# Designing a nanobody against a bacterial anti-sigma factor antagonist

The target, a bacterial anti-sigma factor antagonist: MQVQESKKGTVLVVAPRGRLDASTAGEFQRRLSASIDGGETRILLDFSDLTNISSAGLRTLLAAAKRLQGRNGQFAICGLRENVASAFKRSGFHEIIKIFPDESAALASYI

The starting nanobody, numbered sequentially like the target rather than by an antibody scheme: DVQLQASGGGSVQAGGSLRLSCVASQNLPSDAGLGWYRQVPGSQRERVALILFGFTNYAGSVEGRFTISRDNAKNSIYLQMNNLKPEDSAVYYCRARFGEEYWGQGTQVTVSS

Structure prediction before any mutation:
Amino acid sequence: MQVQESKKGTVLVVAPRGRLDASTAGEFQRRLSASIDGGETRILLDFSDLTNISSAGLRTLLAAAKRLQGRNGQFAICGLRENVASAFKRSGFHEIIKIFPDESAALASYI
Amino acid sequence: DVQLQASGGGSVQAGGSLRLSCVASQNLPSDAGLGWYRQVPGSQRERVALILFGFTNYAGSVEGRFTISRDNAKNSIYLQMNNLKPEDSAVYYCRARFGEEYWGQGTQVTVSS
Repeated sequence: MQVQESKKGTVLVVAPRGRLDASTAGEFQRRLSASIDGGETRILLDFSDLTNISSAGLRTLLAAAKRLQGRNGQFAICGLRENVASAFKRSGFHEIIKIFPDESAALASYI
Repeated sequence: DVQLQASGGGSVQAGGSLRLSCVASQNLPSDAGLGWYRQVPGSQRERVALILFGFTNYAGSVEGRFTISRDNAKNSIYLQMNNLKPEDSAVYYCRARFGEEYWGQGTQVTVSS
């Protein structure tokens, strides 16, 4: 899994490519944890190139959300492909984490 | 077909505690989104607490006073309600979501001053 990172103002944008599943979730979780522990409090996940997510992937996202919640941070996701959006809906994940259609909409919410 | 049976409601004085239980008729998947909601007559049902993969989320009005938990061995969801206030009076419903939504029949909680 390739991961692109950039800063847009105070927001760390993290854009994984490929699959977020049992084989990739551990490293992704460690990457997000390291960024949060290093002081990032405003994180946007750009999932526009994410092709698949499993239950292990969903747990990784919730762990990051919990870590940021303890630091009064902000965490959102944008750019879901249809199959990933369906996986979120199945568990009600979208009721817990804020989802935006694209990066512009999401960044506007980080004021 | 999943059936949810809620129980543990009742009448209590302000400052008191209650523990709600919700038992499912079959195993709930590990990725099921589970929660408690409440409704006062004339209002929409509102979210009280959610649990998914051990992550919990609470309505602001109950945070620090209520605790949701899950017991997979018993197919059960719990809501521990402490320091109850009259505004917590409502019918409480449990919900499970895994594709479809499944709701319990509700249990009445009445908190008097």

Nothing here is measured in a lab: every structure and every outcome is a computed prediction.

1. How does a variant with glycine 33 to threonine, phenylalanine 53 to leucine and arginine 97 to lysine stack up against the starting binder? Ahead of it in predicted binding. In CDR1, Thr33 keeps glycine's backbone hydrogen bond with target Ser91, adds a bond to that residue's backbone and rests against target Gly92. In CDR2, Leu53 covers target Leu58, Arg59 and Leu62 but lets go of Ser55. In CDR3, Lys97 gives up arginine's hydrogen bond to the backbone of target Lys89, while an unfavorable approach between binder Glu101 and target Glu95 disappears. No swap can take sole credit, and all three enter the parent, the design on which further swaps are made.

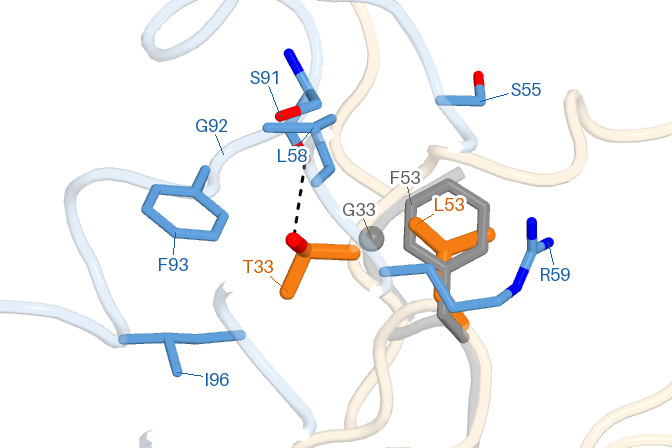
Phenylalanine 53 to leucine and glycine 33 to threonine near target Leu58, Arg59, Ser91 and Gly92, with old side chains gray, new ones orange and target residues blue. Dashes in these pictures mark polar contacts in a single prediction; a bond that most other predictions lack is treated as absent in the text.

2. What impact do aspartate 31 to tyrosine, threonine 33 to alanine and arginine 95 to glutamine have? Predicted binding strength falls sharply, and the variant cannot be placed reliably on the target. In the parent, Asp31 hydrogen-bonds to target Ser55, Thr33 bonds to target Ser91, and Arg95 in CDR3 forms a salt bridge with target Glu95. Changing so many polar anchors at once may be too much.

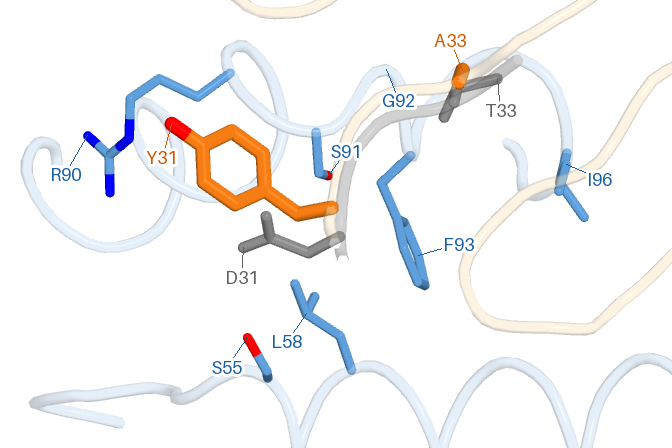
Threonine 33 to alanine and aspartate 31 to tyrosine, with target Ser55, Ser91 and Gly92.

3. Does serine 30 to glutamate push affinity up or down? Up, by prediction. The binder's Ser30, in CDR1, has no lasting contact with the target, whereas the longer, negatively charged glutamate forms a salt bridge with target Arg59. This swap comes alone, so the new charge pair is the likely reason. Glu30 joins the parent.

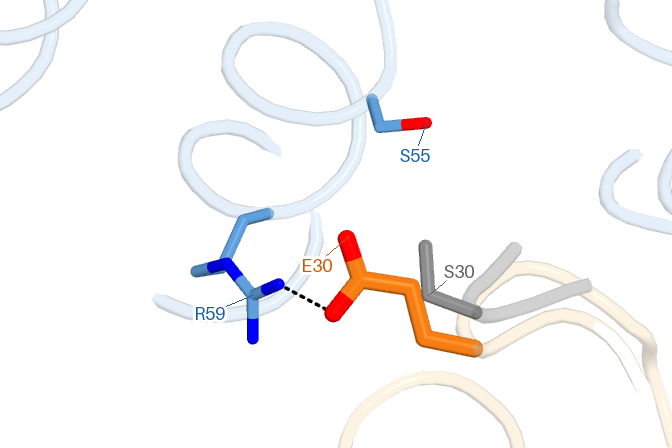
Serine 30 to glutamate beside target Ser55 and Arg59.

4. Does lysine 97 to aspartate help or hurt? It hurts predicted binding badly, leaving no trustworthy model of the complex. The parent's Lys97 only grazes the target from Lys89 to Gly92, so lost contacts explain little. An acid may be unwelcome near the backbone carbonyls at this helix end and the target's Glu95. The parent keeps its lysine.

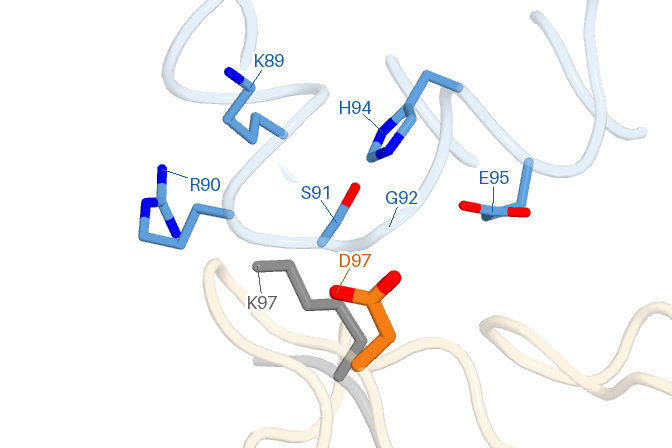
Lysine 97 to aspartate near target Lys89, Arg90, Gly92 and Glu95.

5. Say we put glutamate 30 to methionine and aspartate 31 to histidine into the binder: gain, loss or no real change? A large predicted loss. Met30 finds no stable partner in place of the salt bridge to target Arg59. His31 loses the hydrogen bond to target Ser55 and merely brushes Ser55 and Ser91. Removing both acids probably leaves CDR1 poorly matched to this polar, positively charged surface.

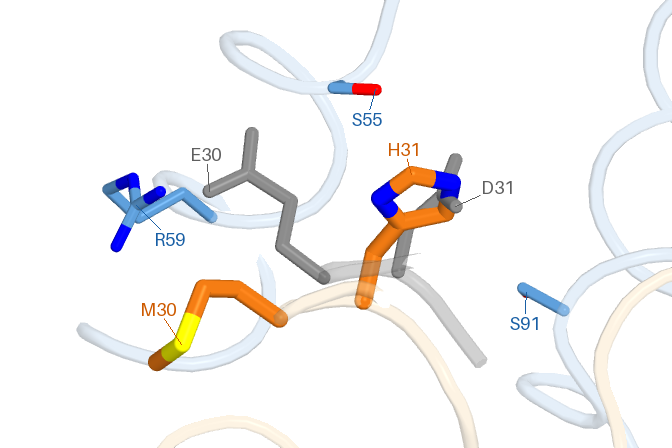
Aspartate 31 to histidine and glutamate 30 to methionine, with target Ser55, Arg59 and Ser91.

6. How does a variant with aspartate 31 to tyrosine and isoleucine 51 to serine compare with the parent? Far behind it in predicted binding. Tyr31 lies against target Ser91 instead of bonding to Ser55, and Ser51 in CDR2 loses a faint contact with target Ile96. Binder Thr33 also loses its hold on target Ile96 and its bond to the Gly92 backbone. A bulky ring at 31 or a smaller, polar residue at 51 could each unsettle the loops.

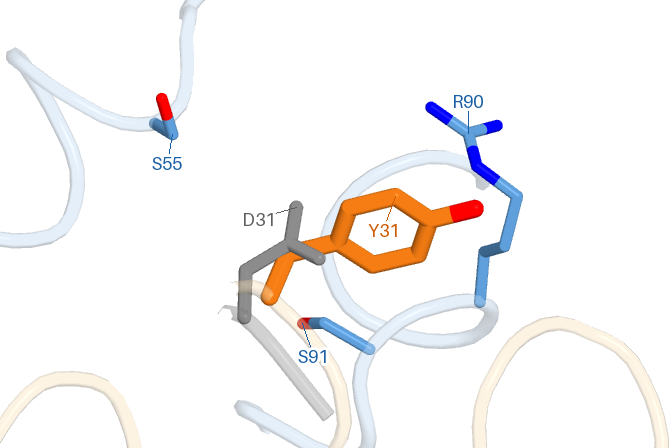
Aspartate 31 to tyrosine among target Ser55, Arg90 and Ser91.

7. What does phenylalanine 55 to isoleucine do to binding strength? It is predicted to decrease. The parent's Phe55, in CDR2, spreads across target Leu62, Ala65, Lys66 and Gln69 on one helix and reaches Ile96 on another. Isoleucine retains only Leu62 and Lys66. It is still hydrophobic, but its branched shape seems a poorer match for this patch.

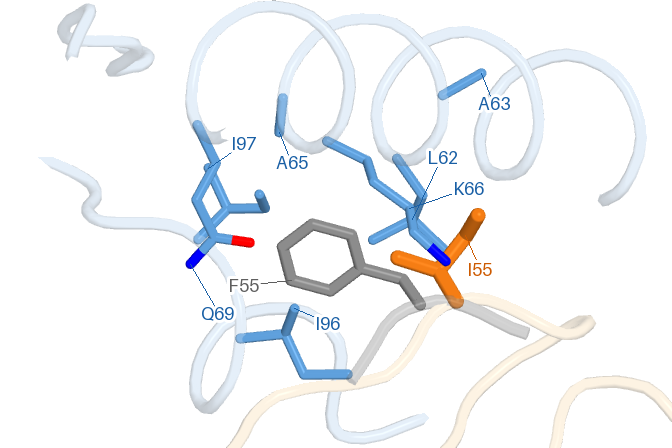
Phenylalanine 55 to isoleucine against target Leu62, Ala65, Lys66, Gln69 and Ile96.

8. Would phenylalanine 55 to leucine move affinity up or down? Down, in the prediction. Leu55 keeps most of the ring's partners, trading target Gln69 for Ile97, and the backbone of binder Thr56 now bonds to Gln69. However, binder Thr33 and Leu50 both lose contact with target Ile96. The contacts give no clear explanation, though that rearrangement may contribute. Phe55 stays in the parent.

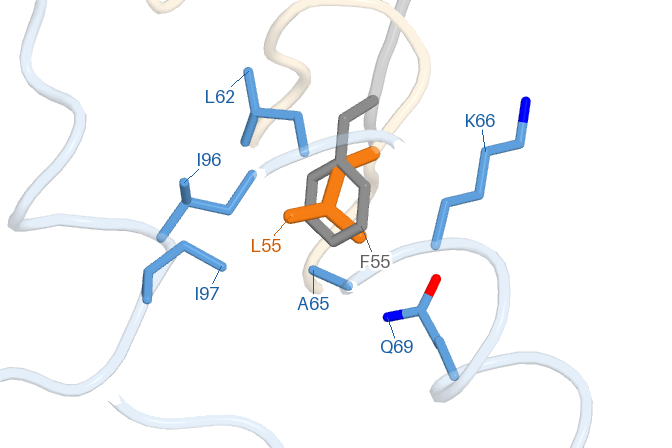
Phenylalanine 55 to leucine against target Leu62, Lys66, Ile96 and Ile97.

9. Do threonine 33 to asparagine and leucine 53 to tyrosine help or hurt? They are predicted to hurt. Asn33 hydrogen-bonds to target Glu95 and the Ser91 backbone, but loses the backbone-to-backbone bond with Ser91 and the close fit against Gly92 and Ile96. Tyr53 keeps leucine's partners and adds target Ser55, while binder Asp31 shifts from Ser55 to a salt bridge with target Arg90. The new contacts apparently do not repay the losses, though either swap could be responsible.

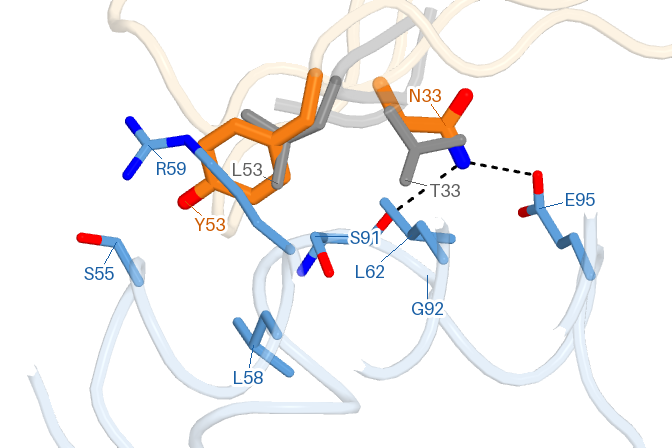
Threonine 33 to asparagine and leucine 53 to tyrosine, with target Ser55, Arg59, Ser91 and Glu95.

10. Suppose we make the swap leucine 52 to valine: gain, loss or no real change? A large loss is predicted. The binder's Leu52, in CDR2, sits in a hydrophobic cluster of target Leu62, Phe93 and Ile96. Valine, shorter by one carbon, no longer reaches Phe93, and binder Thr33 slips off Ile96. So large an effect from so small a swap suggests that filling this site is central to the interface.

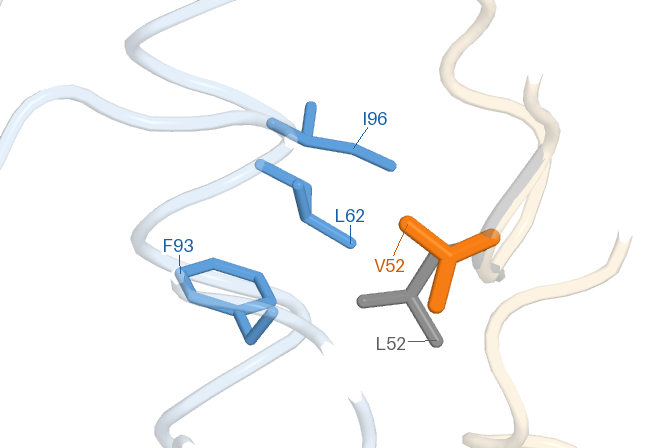
Leucine 52 to valine facing target Leu62, Phe93 and Ile96.

11. Where does a variant with leucine 50 to methionine, phenylalanine 55 to tyrosine and arginine 95 to serine stand against the parent? Behind it in modelled binding. Met50 in CDR2 holds target Ile96 but drops Glu95, and Tyr55 keeps all of phenylalanine's partners while adding target Ile97. The binder's Ser95 cannot replace the salt bridge to target Glu95. That missing charge pair is a plausible cause, but it is not tested alone here.

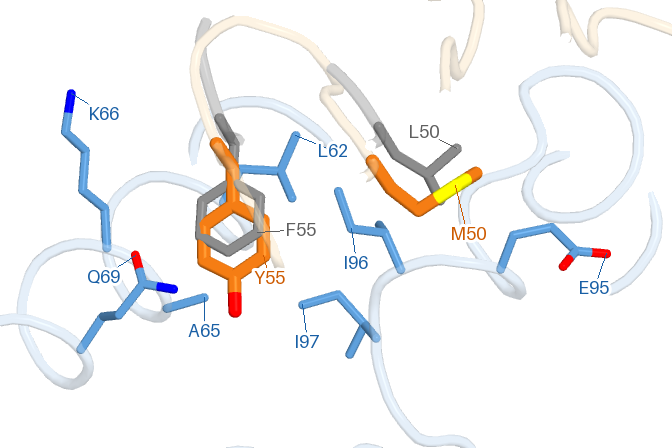
Phenylalanine 55 to tyrosine and leucine 50 to methionine, with target Leu62, Lys66, Glu95 and Ile96.

12. How do leucine 53 to tyrosine and glycine 99 to glutamate affect binding strength? It decreases in the prediction. Glu99 in CDR3 preserves the backbone hydrogen bond with target Arg90 and adds a salt bridge to it. Yet Tyr53 misses target Leu58, and binder Asp31 loses its bond to target Ser55. Tyrosine at 53 has now appeared in two setbacks, which casts suspicion on it without proving it responsible.

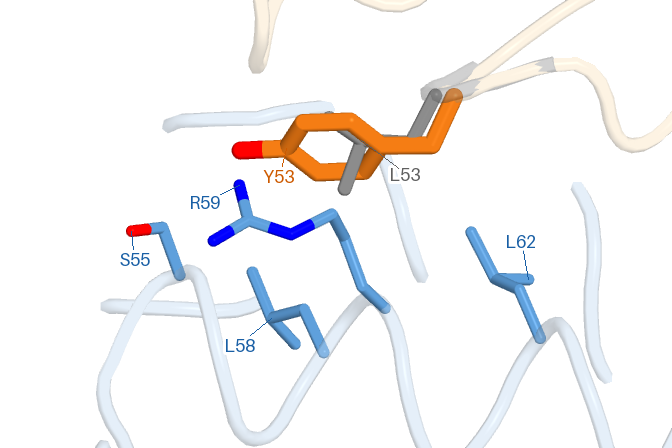
Leucine 53 to tyrosine beside target Ser55, Leu58, Arg59 and Leu62.

13. Which way do glutamate 30 to tyrosine and lysine 97 to glutamine send affinity? Steeply down, as computed. Tyr30 exchanges the salt bridge with target Arg59 for a hydrogen bond to Ser55. Gln97 bonds to the backbone of target Lys89 and leans on Gly92. Both residues find partners, so the result hints that neutral hydrogen bonds are a poor substitute for one or both charges.

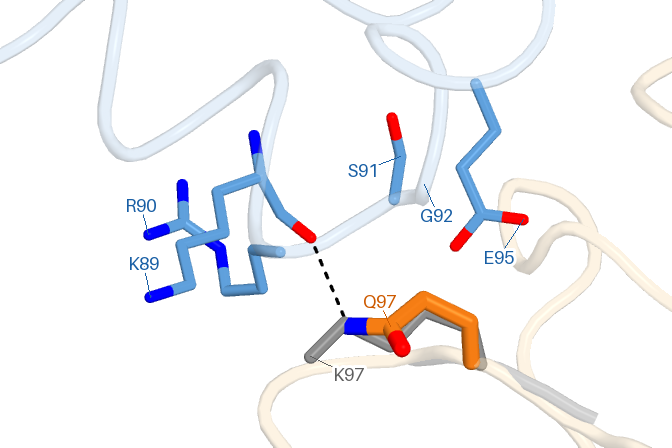
Lysine 97 to glutamine near target Lys89, Gly92 and Glu95.

14. Do glycine 54 to arginine, phenylalanine 55 to serine and phenylalanine 98 to tyrosine help or hurt? Neither, as predicted binding stays roughly level. Arg54 in CDR2 makes no consistent contact, and Ser55 on the binder keeps only target Leu62. In CDR3, Tyr98 turns a glancing contact with target Arg90 into close packing and a hydrogen bond. That may offset the lost ring, which is evidently not indispensable in this combination. The parent is unchanged.

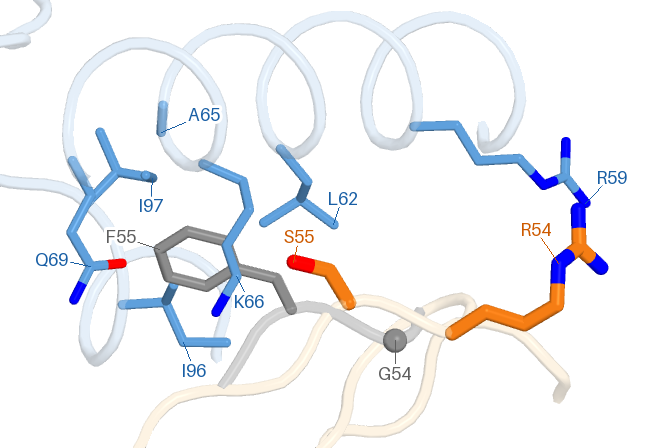
Phenylalanine 55 to serine and glycine 54 to arginine, with target Arg59, Leu62, Lys66 and Ile96.

15. Say we introduce phenylalanine 55 to tyrosine and asparagine 57 to glutamate: gain, loss or no real change? A predicted gain. Tyr55 lies on target Leu62, Lys66 and Ile96, giving up Ala65 and Gln69, while Glu57 in CDR2 only skims target Gln69 and Ile96. Binder Lys97 settles against target Gly92, but Asp31 and Thr33 each lose hydrogen bonding. The contacts do not account for the gain, and neither swap is isolated. Both are carried into the parent.

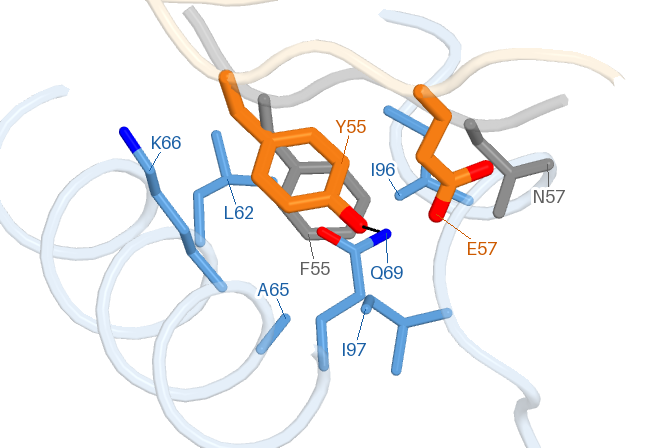
Phenylalanine 55 to tyrosine and asparagine 57 to glutamate, with target Leu62, Lys66, Gln69 and Ile96.

16. How does the arginine 95 to lysine variant measure up to the parent? It falls behind in predicted binding. The binder's Lys95 still forms the salt bridge with target Glu95, so charge alone does not seem sufficient. Arginine's broad, flat guanidinium group may engage the carboxylate with better geometry than lysine's single amine. The parent keeps Arg95.

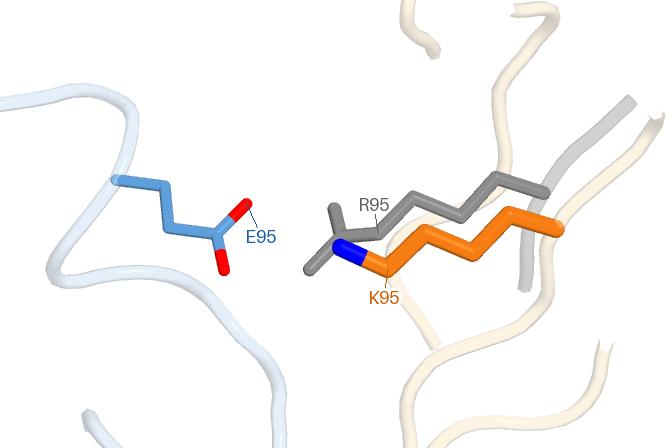
Arginine 95 to lysine opposite target Glu95.

17. What is the effect of leucine 52 to valine, tyrosine 55 to histidine and glycine 99 to histidine? Predicted binding strength drops steeply, with no dependable placement on the target. The swaps alter the binder residues that contact target Leu62, Lys66, Phe93 and Ile96, and the one whose backbone bonds to target Arg90. Valine at 52 is already very costly alone, so little can be concluded about either histidine.

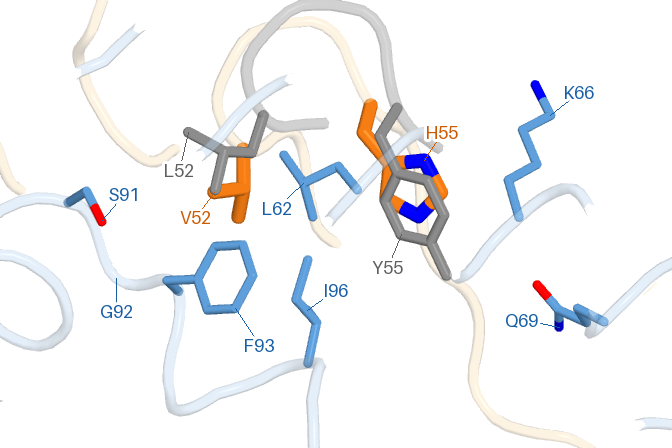
Tyrosine 55 to histidine and leucine 52 to valine, with target Leu62, Lys66, Phe93 and Ile96.

18. Do glutamate 30 to arginine, tyrosine 55 to lysine and phenylalanine 98 to tyrosine raise or lower affinity? They lower it greatly in the prediction, and the arrangement of the complex becomes uncertain. In the parent's geometry, Arg30 would face target Arg59 and Lys55 would lie near target Lys66, so repulsion between positive charges is a reasonable inference. Tyr98, present earlier in a level variant, is a less likely cause.

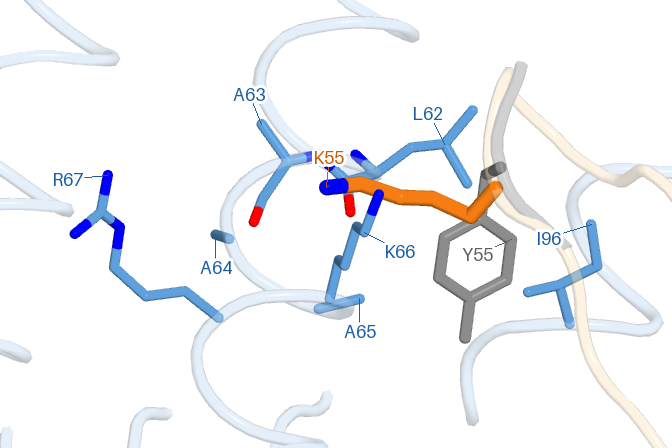
Tyrosine 55 to lysine, with the variant laid onto the parent's pose near target Leu62, Lys66 and Ile96.

The best design is variant 15, predicted to bind far better than the start and modelled with a confident interface. It carries the new residues Glu30, Thr33, Leu53, Tyr55, Glu57 and Lys97.

Its sequence: DVQLQASGGGSVQAGGSLRLSCVASQNLPEDATLGWYRQVPGSQRERVALILLGYTEYAGSVEGRFTISRDNAKNSIYLQMNNLKPEDSAVYYCRAKFGEEYWGQGTQVTVSS

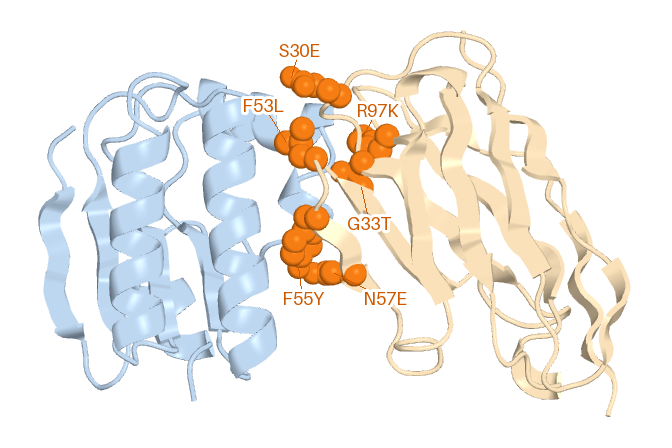
The whole final complex, with the target pale blue, the binder pale orange and side chains that differ from the start as orange spheres.

The predictions favor a hydrophobic CDR2 surrounded by well-matched charges. Binder position 52 wants leucine's reach into target Leu62, Phe93 and Ile96, with Leu50 and Leu53 covering the neighboring surface. At 55, an aromatic ring over target Leu62, Lys66 and Ile96 does better than leucine or isoleucine, although serine is tolerated in one combination.

Around this core, single swaps support glutamate at binder position 30 for target Arg59, arginine at 95 for target Glu95, and lysine over aspartate at 97. With less certainty, the predictions also favor keeping binder Asp31, which ends up paired with target Arg90, along with Thr33 against target Ser91 and Gly92 and the backbone bond from Gly99 to target Arg90.

The clearest things to avoid are valine at binder position 52 and aspartate at 97. Combined swaps also argue against rings at 30 or 31, tyrosine at 53, and positive charges facing target Arg59 or Lys66.